# Helix against helix: a minibinder for an Rrf2 family regulator

A binder that lies against helices must fit its hydrocarbon side chains among theirs while accommodating the polar groups nearby. That was the problem posed by this site on an Rrf2 family transcriptional regulator from the Vibrio harveyi group, where aliphatic and aromatic residues were interspersed with amides, charges and stretches of loop. All structures and outcomes here were computed, not measured.

Target sequence: MKLTTKAAATVNILVTLIQIQEETGREWIAAKSIVERIGVSGQHIEQIFRLLREKNIVESRRNAGYRVDMNASLLSVFEAIDFKSKSAIHQQENKPWEVVSEMIRSQFSYMTIGELAIASHISACMDKVK

Starting binder, 82 residues: HRTERQIASLLFAIFELILQRMVAEVGLPESAFERMRKKFRKAYERFKSSSDGDLDKFLDELEKLLEELFELAAEIAKKKSS

Computed backbone of the complex, before any changes:
């Protein structure tokens, strides 16, 4: 499993959704709100959310928008959007970095979207203070 | 770009969480923890000071640092189990 720009951008979209929820008090966030916040196209967000809905990471409600499962792991998000990864080659090779890749995969299986949203906020605050 | 800085901040948070877990799970020595943290912070500061905010380059640096970190963690775990 590789950490790609696409994977990082996807997680940023989800964290942004959570930020908007906290700022507005709304449970369901329209894709338009995320577009206005970070400038990613609405079509791209809809494509990503379709993939994430298939894995039950994101829910949609007509005329309300989207919400994210805060307990969804980063690994589940990465696997949902990264079907083109070279995991099959990865699994068949007997190289030291395959052991490292499995340890990285394990870390992402424990890390949740909710946990990351909190940690990202604290990290930004700590940069400011010290 | 502001979006790319936000993504980089998120990646920084991910690395910090992984580092903290390595201390707890593997017993990463304080010197190794501080060395890895310093390397990552330097990479993050290079990204922040870059005029074009090269996120792909930052991701490459992060991946290399993660590989280094987990290789070290694997060595420590092996020594403790023997």
């Amino acid at each position: 499993m590789k950490l790609t720009t696409k994977a990082a951008a996807t997680v940023n979209i989800l964290v942004t959704l959570i930020q908007i929820q906290e700022e507005t008090g709304r449970e369901w966030i329209a894709a338009k709100s995320i577009v206005e916040r970070i400038g990613v196209s609405g079509q791209h967000i809809e494509q990503i959310f379709r993939l994430l809905r298939e894995k039950n990471i994101v829910e949609s409600r007509r005329n309300a928008g989207y919400r994210v499962d805060m307990n969804a792991s980063l690994l589940s998000v990465f696997e949902a959007i990264d079907f083109k990864s070279k995991s099959a080659i990865h699994q068949q090779e007997n190289k030291p970095w395959e052991v490292v890749s499995e340890m990285i995969r394990s870390q992402f299986s424990y890390m949740t979207i909710g946990e990351l949203a909190i940690a990202s906020h604290i990290s930004a605050c700590m940069d400011k203070v010290k | 770009h502001r979006t790319e800085r936000q993504i980089a901040s998120l990646l920084f948070a991910i690395f910090e969480l992984i580092l903290q877990r390595m201390v707890a799970e593997v017993g990463l020595p304080e010197s190794a923890f501080e060395r890895m943290r310093k390397k990552f912070r330097k990479a993050y500061e290079r990204f922040k000071s870059s005029s074009d905010g090269d996120l792909d380059k930052f991701l490459d640096e992060l991946e290399k640092l993660l590989e280094e970190l987990f290789e070290l963690a694997a060595e420590i775990a092996k020594k403790k189990s023997s």

The binder met the target mainly through its first and third helices. Each mutant was made from, and compared with, the working design, meaning the best sequence up to that point.

## 1. R21M+L66F

With R21M+L66F, predicted affinity fell far below that of the working design. Binder R21 had formed a salt bridge with target E115, hydrogen-bonded to the backbone of Q107 and Y110, and lain against M111; binder L66 had only grazed target V100 and I104. Methionine cannot replace those polar bonds, but the mutant could not be placed reliably, and neither substitution could be blamed alone.

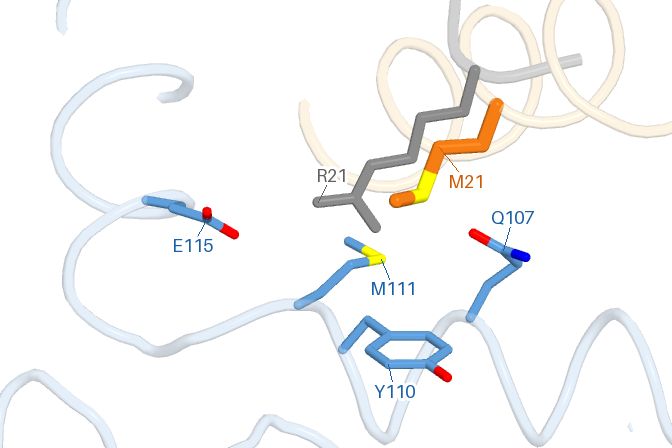
R21M beside target Q107, Y110, M111 and E115, with the old side chain gray, the new one orange and target residues blue. Each close-up shows one of several predicted models, with close polar atoms joined by dashes; the text goes by what most predictions agree on, which may be fewer bonds.

## 2. R21M+M22E+E25K

Modelled engagement of the target by R21M+M22E+E25K waned sharply. Besides removing the arginine, this mutant put a charge at position 22, on the fringe of target Q107, and reversed that of binder E25, a hydrogen-bond partner of Q107. No dependable binding geometry emerged, perhaps because this polar patch was altered so extensively.

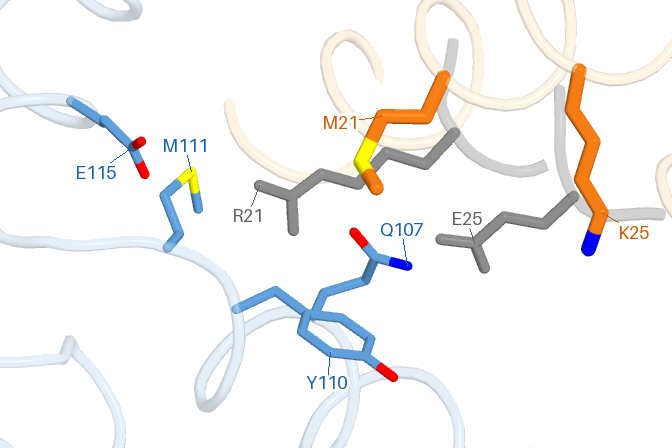
R21M and E25K with target Q107, Y110, M111 and E115.

## 3. E63Q+F70K

For E63Q+F70K, the prediction was greatly reduced binding. On the third helix, E63 had paired with target K2, while F70 had rested on target V100, M103, I104 and Q107. The substitutions removed an ion pair and introduced a charge opposite a largely nonpolar surface. The mutant's position on the target was left uncertain.

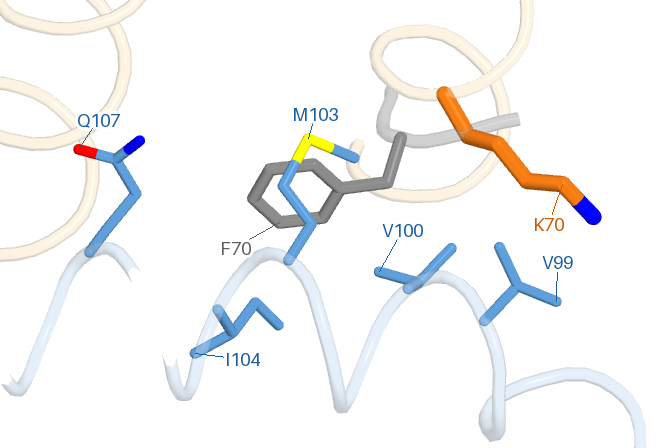
F70K with target V99, V100, M103, I104 and Q107.

## 4. A13L+E67Y

Once A13L+E67Y was introduced, the binder was predicted to bind more tightly. Leucine kept the alanine's contacts with target A119 and S120 and reached L116. Tyrosine, replacing a carboxylate beside target V100, extended to W97 and I104. Both plausibly covered more nonpolar surface, though their shares were not separated. The pair entered the working design.

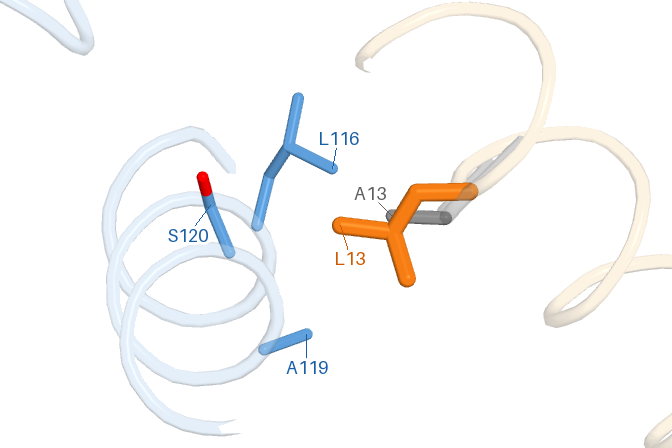
A13L with target L116, A119 and S120.

## 5. L59Y

L59Y was predicted to be strongly unfavorable for binding. Binder L59, on the third helix, had nestled against target L3 and T5. Tyrosine met T4 and T5 instead, and binder I18 lost touch with target F108. The long, rigid ring may have fitted poorly enough to shift the binder.

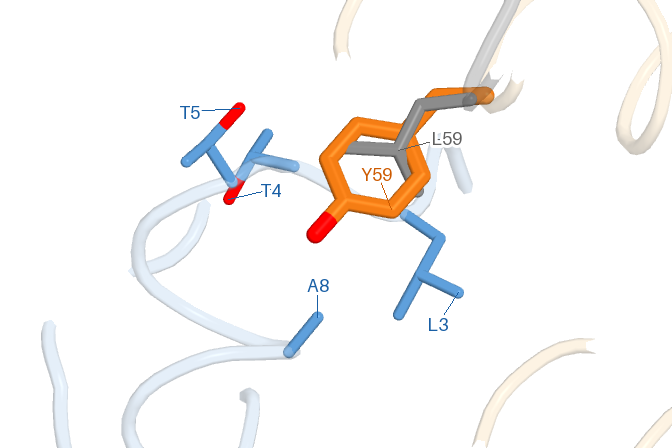
L59Y with target L3, T4, T5 and A8.

## 6. L59S

L59S left computed affinity greatly diminished. Serine only brushed target T4 and T5, and although binder L55 gained contact with T5, binder L10 lost target L116. Both a larger and a smaller residue had now given up target L3, suggesting that leucine's size and nonpolar shape suited this spot.

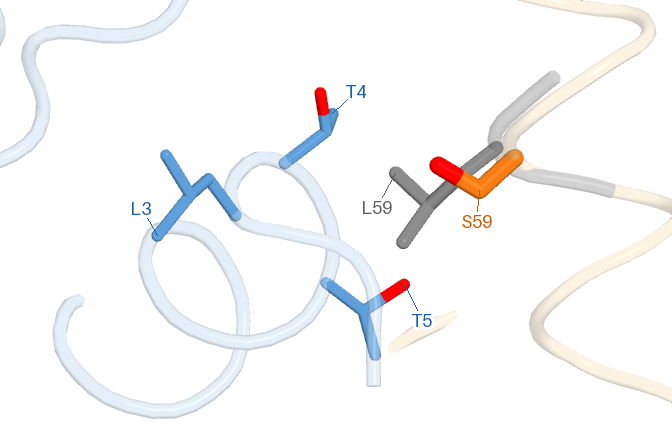
L59S with target L3, T4 and T5.

## 7. L10F

Predicted engagement by the L10F mutant dropped steeply. On the first helix, L10 had sat among target V11, N12, V15 and L116. No trustworthy arrangement was found with phenylalanine, so the cause could only be inferred: the space probably could not admit a broad, flat ring.

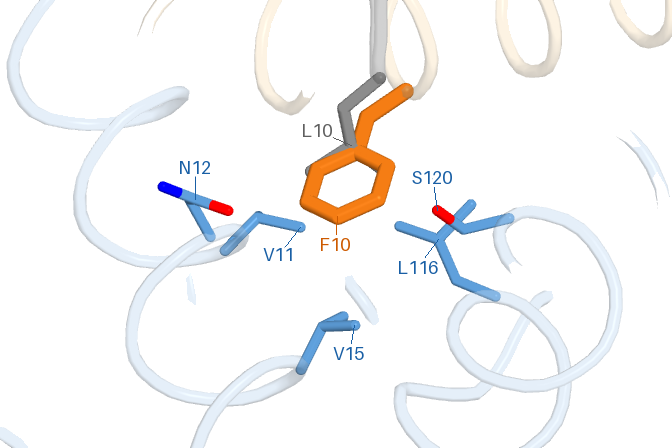
L10F with target V11, N12, V15, L116 and S120.

## 8. R21A+D56Y

The forecast for R21A+D56Y was much weaker binding. Alanine could not preserve the arginine's salt bridge to target E115 or its reach to Y110 and M111, while tyrosine displaced an aspartate hydrogen-bonded to target T5. Again the complex was poorly defined, and again R21 had not been changed alone.

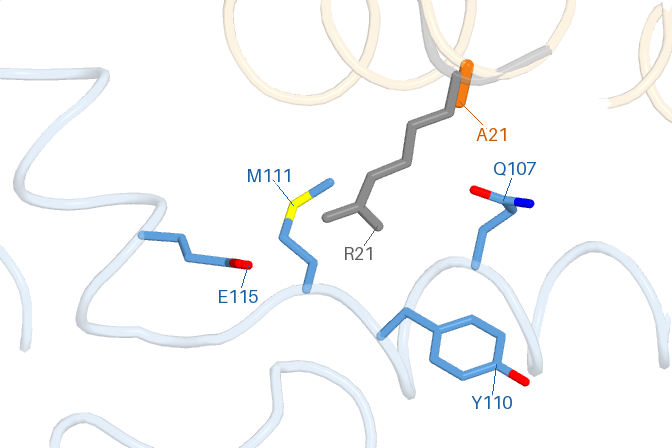
R21A, with the mutant laid onto the earlier design's pose, beside target Q107, Y110, M111 and E115.

## 9. L17M+L59H+Y67L

With L17M+L59H+Y67L in place, the design became a far weaker binder in the model. Methionine retained the contact with target M111. Histidine touched target K2, L3 and T5 and hydrogen-bonded to the L3 backbone, while leucine at 67 kept target W97 and V100 but lost I104. The contacts did not clearly explain so large a decline, but a new hydrogen bond was evidently no guarantee of improvement.

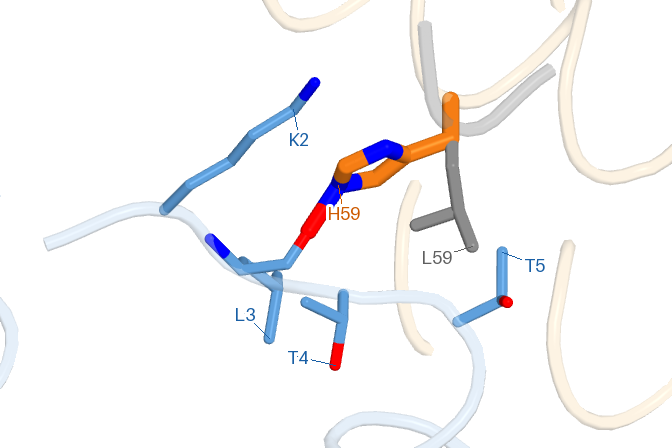
L59H with target K2, L3, T4 and T5.

## 10. E63N

E63N was computed to be favorable for binding. Glutamate had formed a salt bridge with target K2; the shorter, neutral asparagine lay against K2 and L3 and hydrogen-bonded to the L3 backbone. A close fit to the main chain of this loop was probably worth more than an ion pair with a flexible lysine. N63 was carried forward.

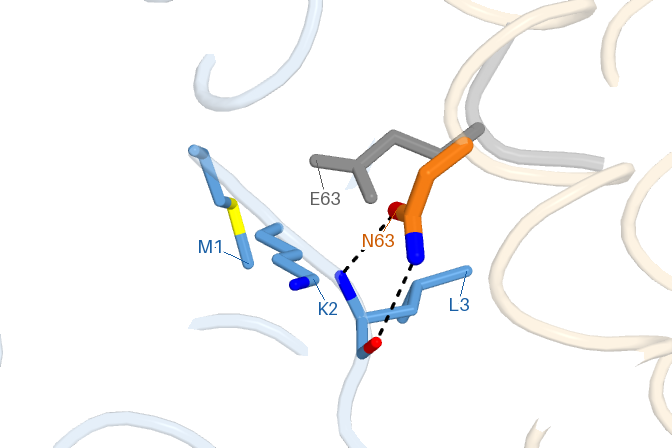
E63N with target M1, K2 and L3.

## 11. I7T+M22V+F70K

Predicted affinity declined markedly with I7T+M22V+F70K. Threonine gained a hydrogen bond to target N12 but lost the isoleucine's contact with A9. Valine met target M103 and I104, while lysine left M103 and Q107 for W97 and V100. The hydrogen bonds from binder E25 to target Q107 and binder D56 to target T5 also disappeared, suggesting a widespread disturbance.

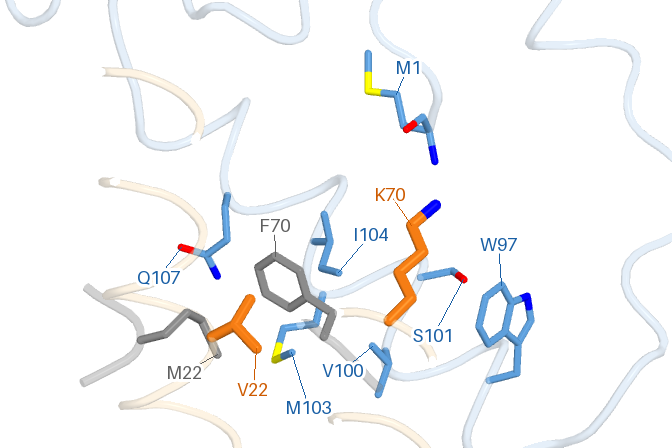
F70K and M22V with target M1, W97, V100, S101, M103, I104 and Q107.

## 12. I14L+A74S

Modelled engagement by I14L+A74S persisted essentially unchanged. Leucine kept target M111 and exchanged L116 for F108, and serine touched target M103 as alanine had. Binder E71 gained target V100, while binder E25 lost its hydrogen bond to target Q107. These modest trades appeared to balance, and the pair was not adopted.

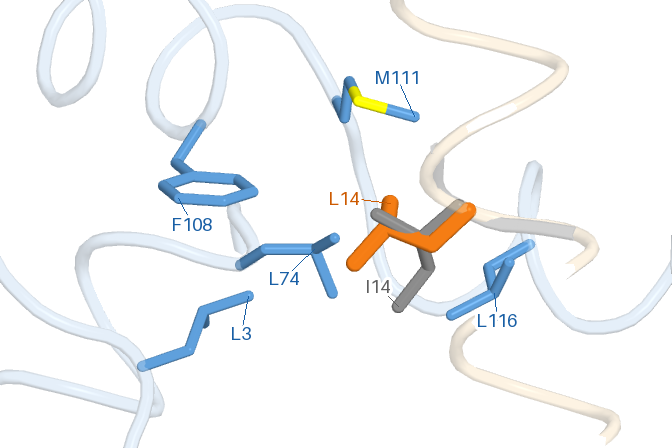
I14L with target L3, L74, F108, M111 and L116.

## 13. T3A+M22V+F70K

T3A+M22V+F70K was expected to reduce binding severely. Alanine lacked the hydroxyl with which binder T3 could bond to the backbone of target I38, and valine at 22 remained marginal. Lysine kept target I104 and met S101 but abandoned M103 and Q107. Binder Y67 also lost target V100 and I104, so the disruption seemed to spread along the third helix.

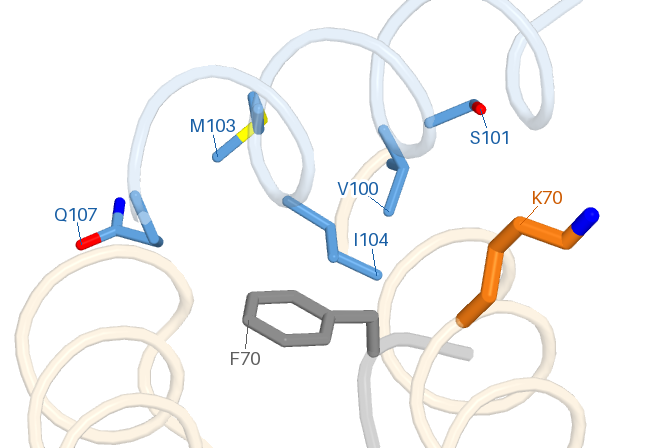
F70K with target V100, S101, M103, I104 and Q107.

## 14. L11M+I14L+A74S

Adding L11M+I14L+A74S produced a tighter predicted binder. L11 had touched target A8, whereas the longer, flexible methionine also reached target L3 and V11. Binder L14 now met target L74 and M111, and binder S74 stayed on target M103. Since I14L+A74S had been neutral on the same working design, methionine made the difference in this combination, probably by filling nonpolar space. All three were kept.

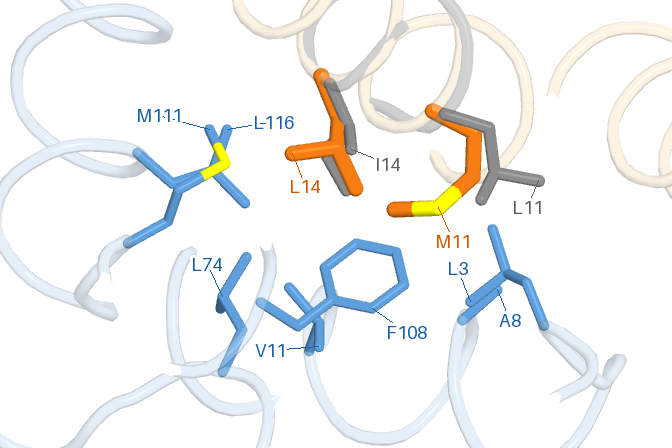
I14L and L11M with target L3, A8, V11, L74, F108, M111 and L116.

## 15. F70K

F70K alone was strongly unfavorable for predicted binding. Lysine again touched target S101 and I104 without the ring's contacts to M103 and Q107. Binder Y67 lost target V100 and its hydrogen bond to the M1 backbone. This substitution thus sufficed for a large decline, presumably because a slender, charged chain covered the nonpolar patch poorly.

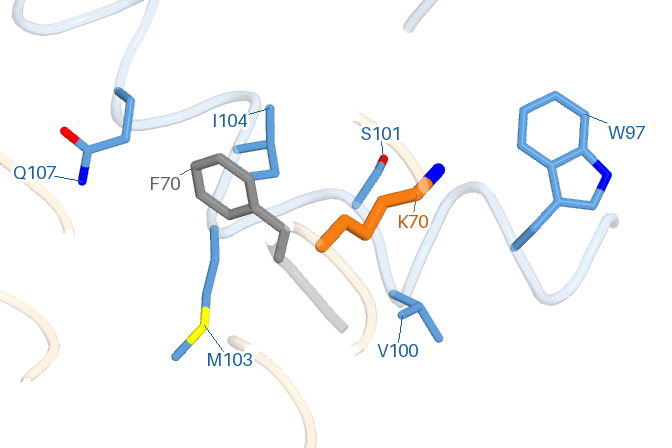
F70K with target W97, V100, S101, M103, I104 and Q107.

## 16. T3A+D56E+F70K

Under T3A+D56E+F70K, computed affinity was far lower than in the working design. Alanine forfeited the hydrogen bond to target I38, and glutamate, though charged like aspartate, lost the one to target T5. Lysine lay on target V100 and S101, away from the ring's former partners. Because F70K was damaging by itself, the cost of the other substitutions remained unknown.

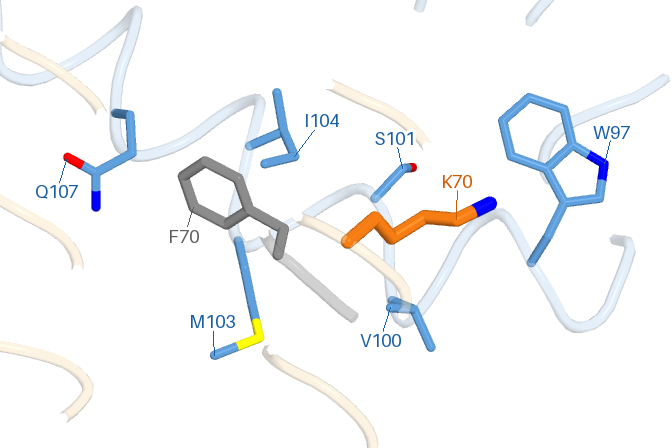
F70K with target W97, V100, S101, M103, I104 and Q107.

## 17. R2D+I18M

Predicted engagement by R2D+I18M waned. Binder R2 had skimmed target E36 and R37, where aspartate made no lasting contact. Methionine kept the isoleucine's partners, target Q107, F108 and M111. Binder R21 and E25 gained hydrogen bonds to target Q107, but R21 lost its salt bridge to E115, which may have outweighed them.

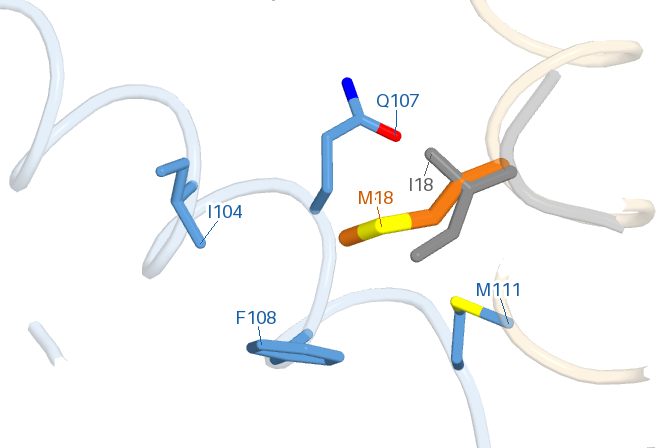
I18M with target I104, Q107, F108 and M111.

## What the target asked of a binder

The best design was mutant 14, carrying L11M+A13L+I14L+E63N+E67Y+A74S. It had a confidently modelled interface and was predicted to bind far better than the starting sequence.

Final sequence: HRTERQIASLMFLLFELILQRMVAEVGLPESAFERMRKKFRKAYERFKSSSDGDLDKFLDELNKLLYELFELASEIAKKKSS

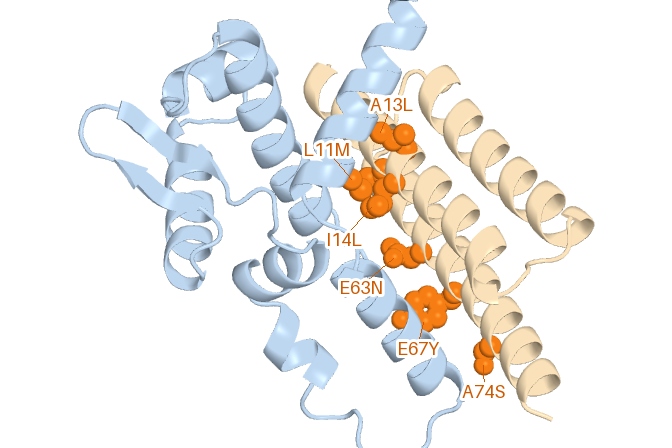
The final complex, with the target pale blue, the binder pale orange and side chains that differ from the start as orange spheres.

On the binder's first helix, the predictions favored an aliphatic face: leucine at 10 among target V11, N12, V15 and L116, methionine at 11 reaching target L3 and V11, and leucine at 13 against target L116, A119 and S120. Binder I7, L14, L17 and I18 completed that face. On the third helix they favored leucine at 59 near target T5, and aromatic rings at 67 and 70 over target V100, M103 and I104, although Y67 was gained only together with L13.

Among polar groups, the clearest predicted preference was for asparagine at 63, bonded to the target L3 backbone. Binder R21 opposite target E115, T3 at the target I38 backbone and D56 at target T5 also appeared worth keeping, though none was tested alone. The predictions argued against phenylalanine at 10, tyrosine or serine at 59, and lysine at 70, and against trading well-fitted nonpolar contacts for extra polar groups.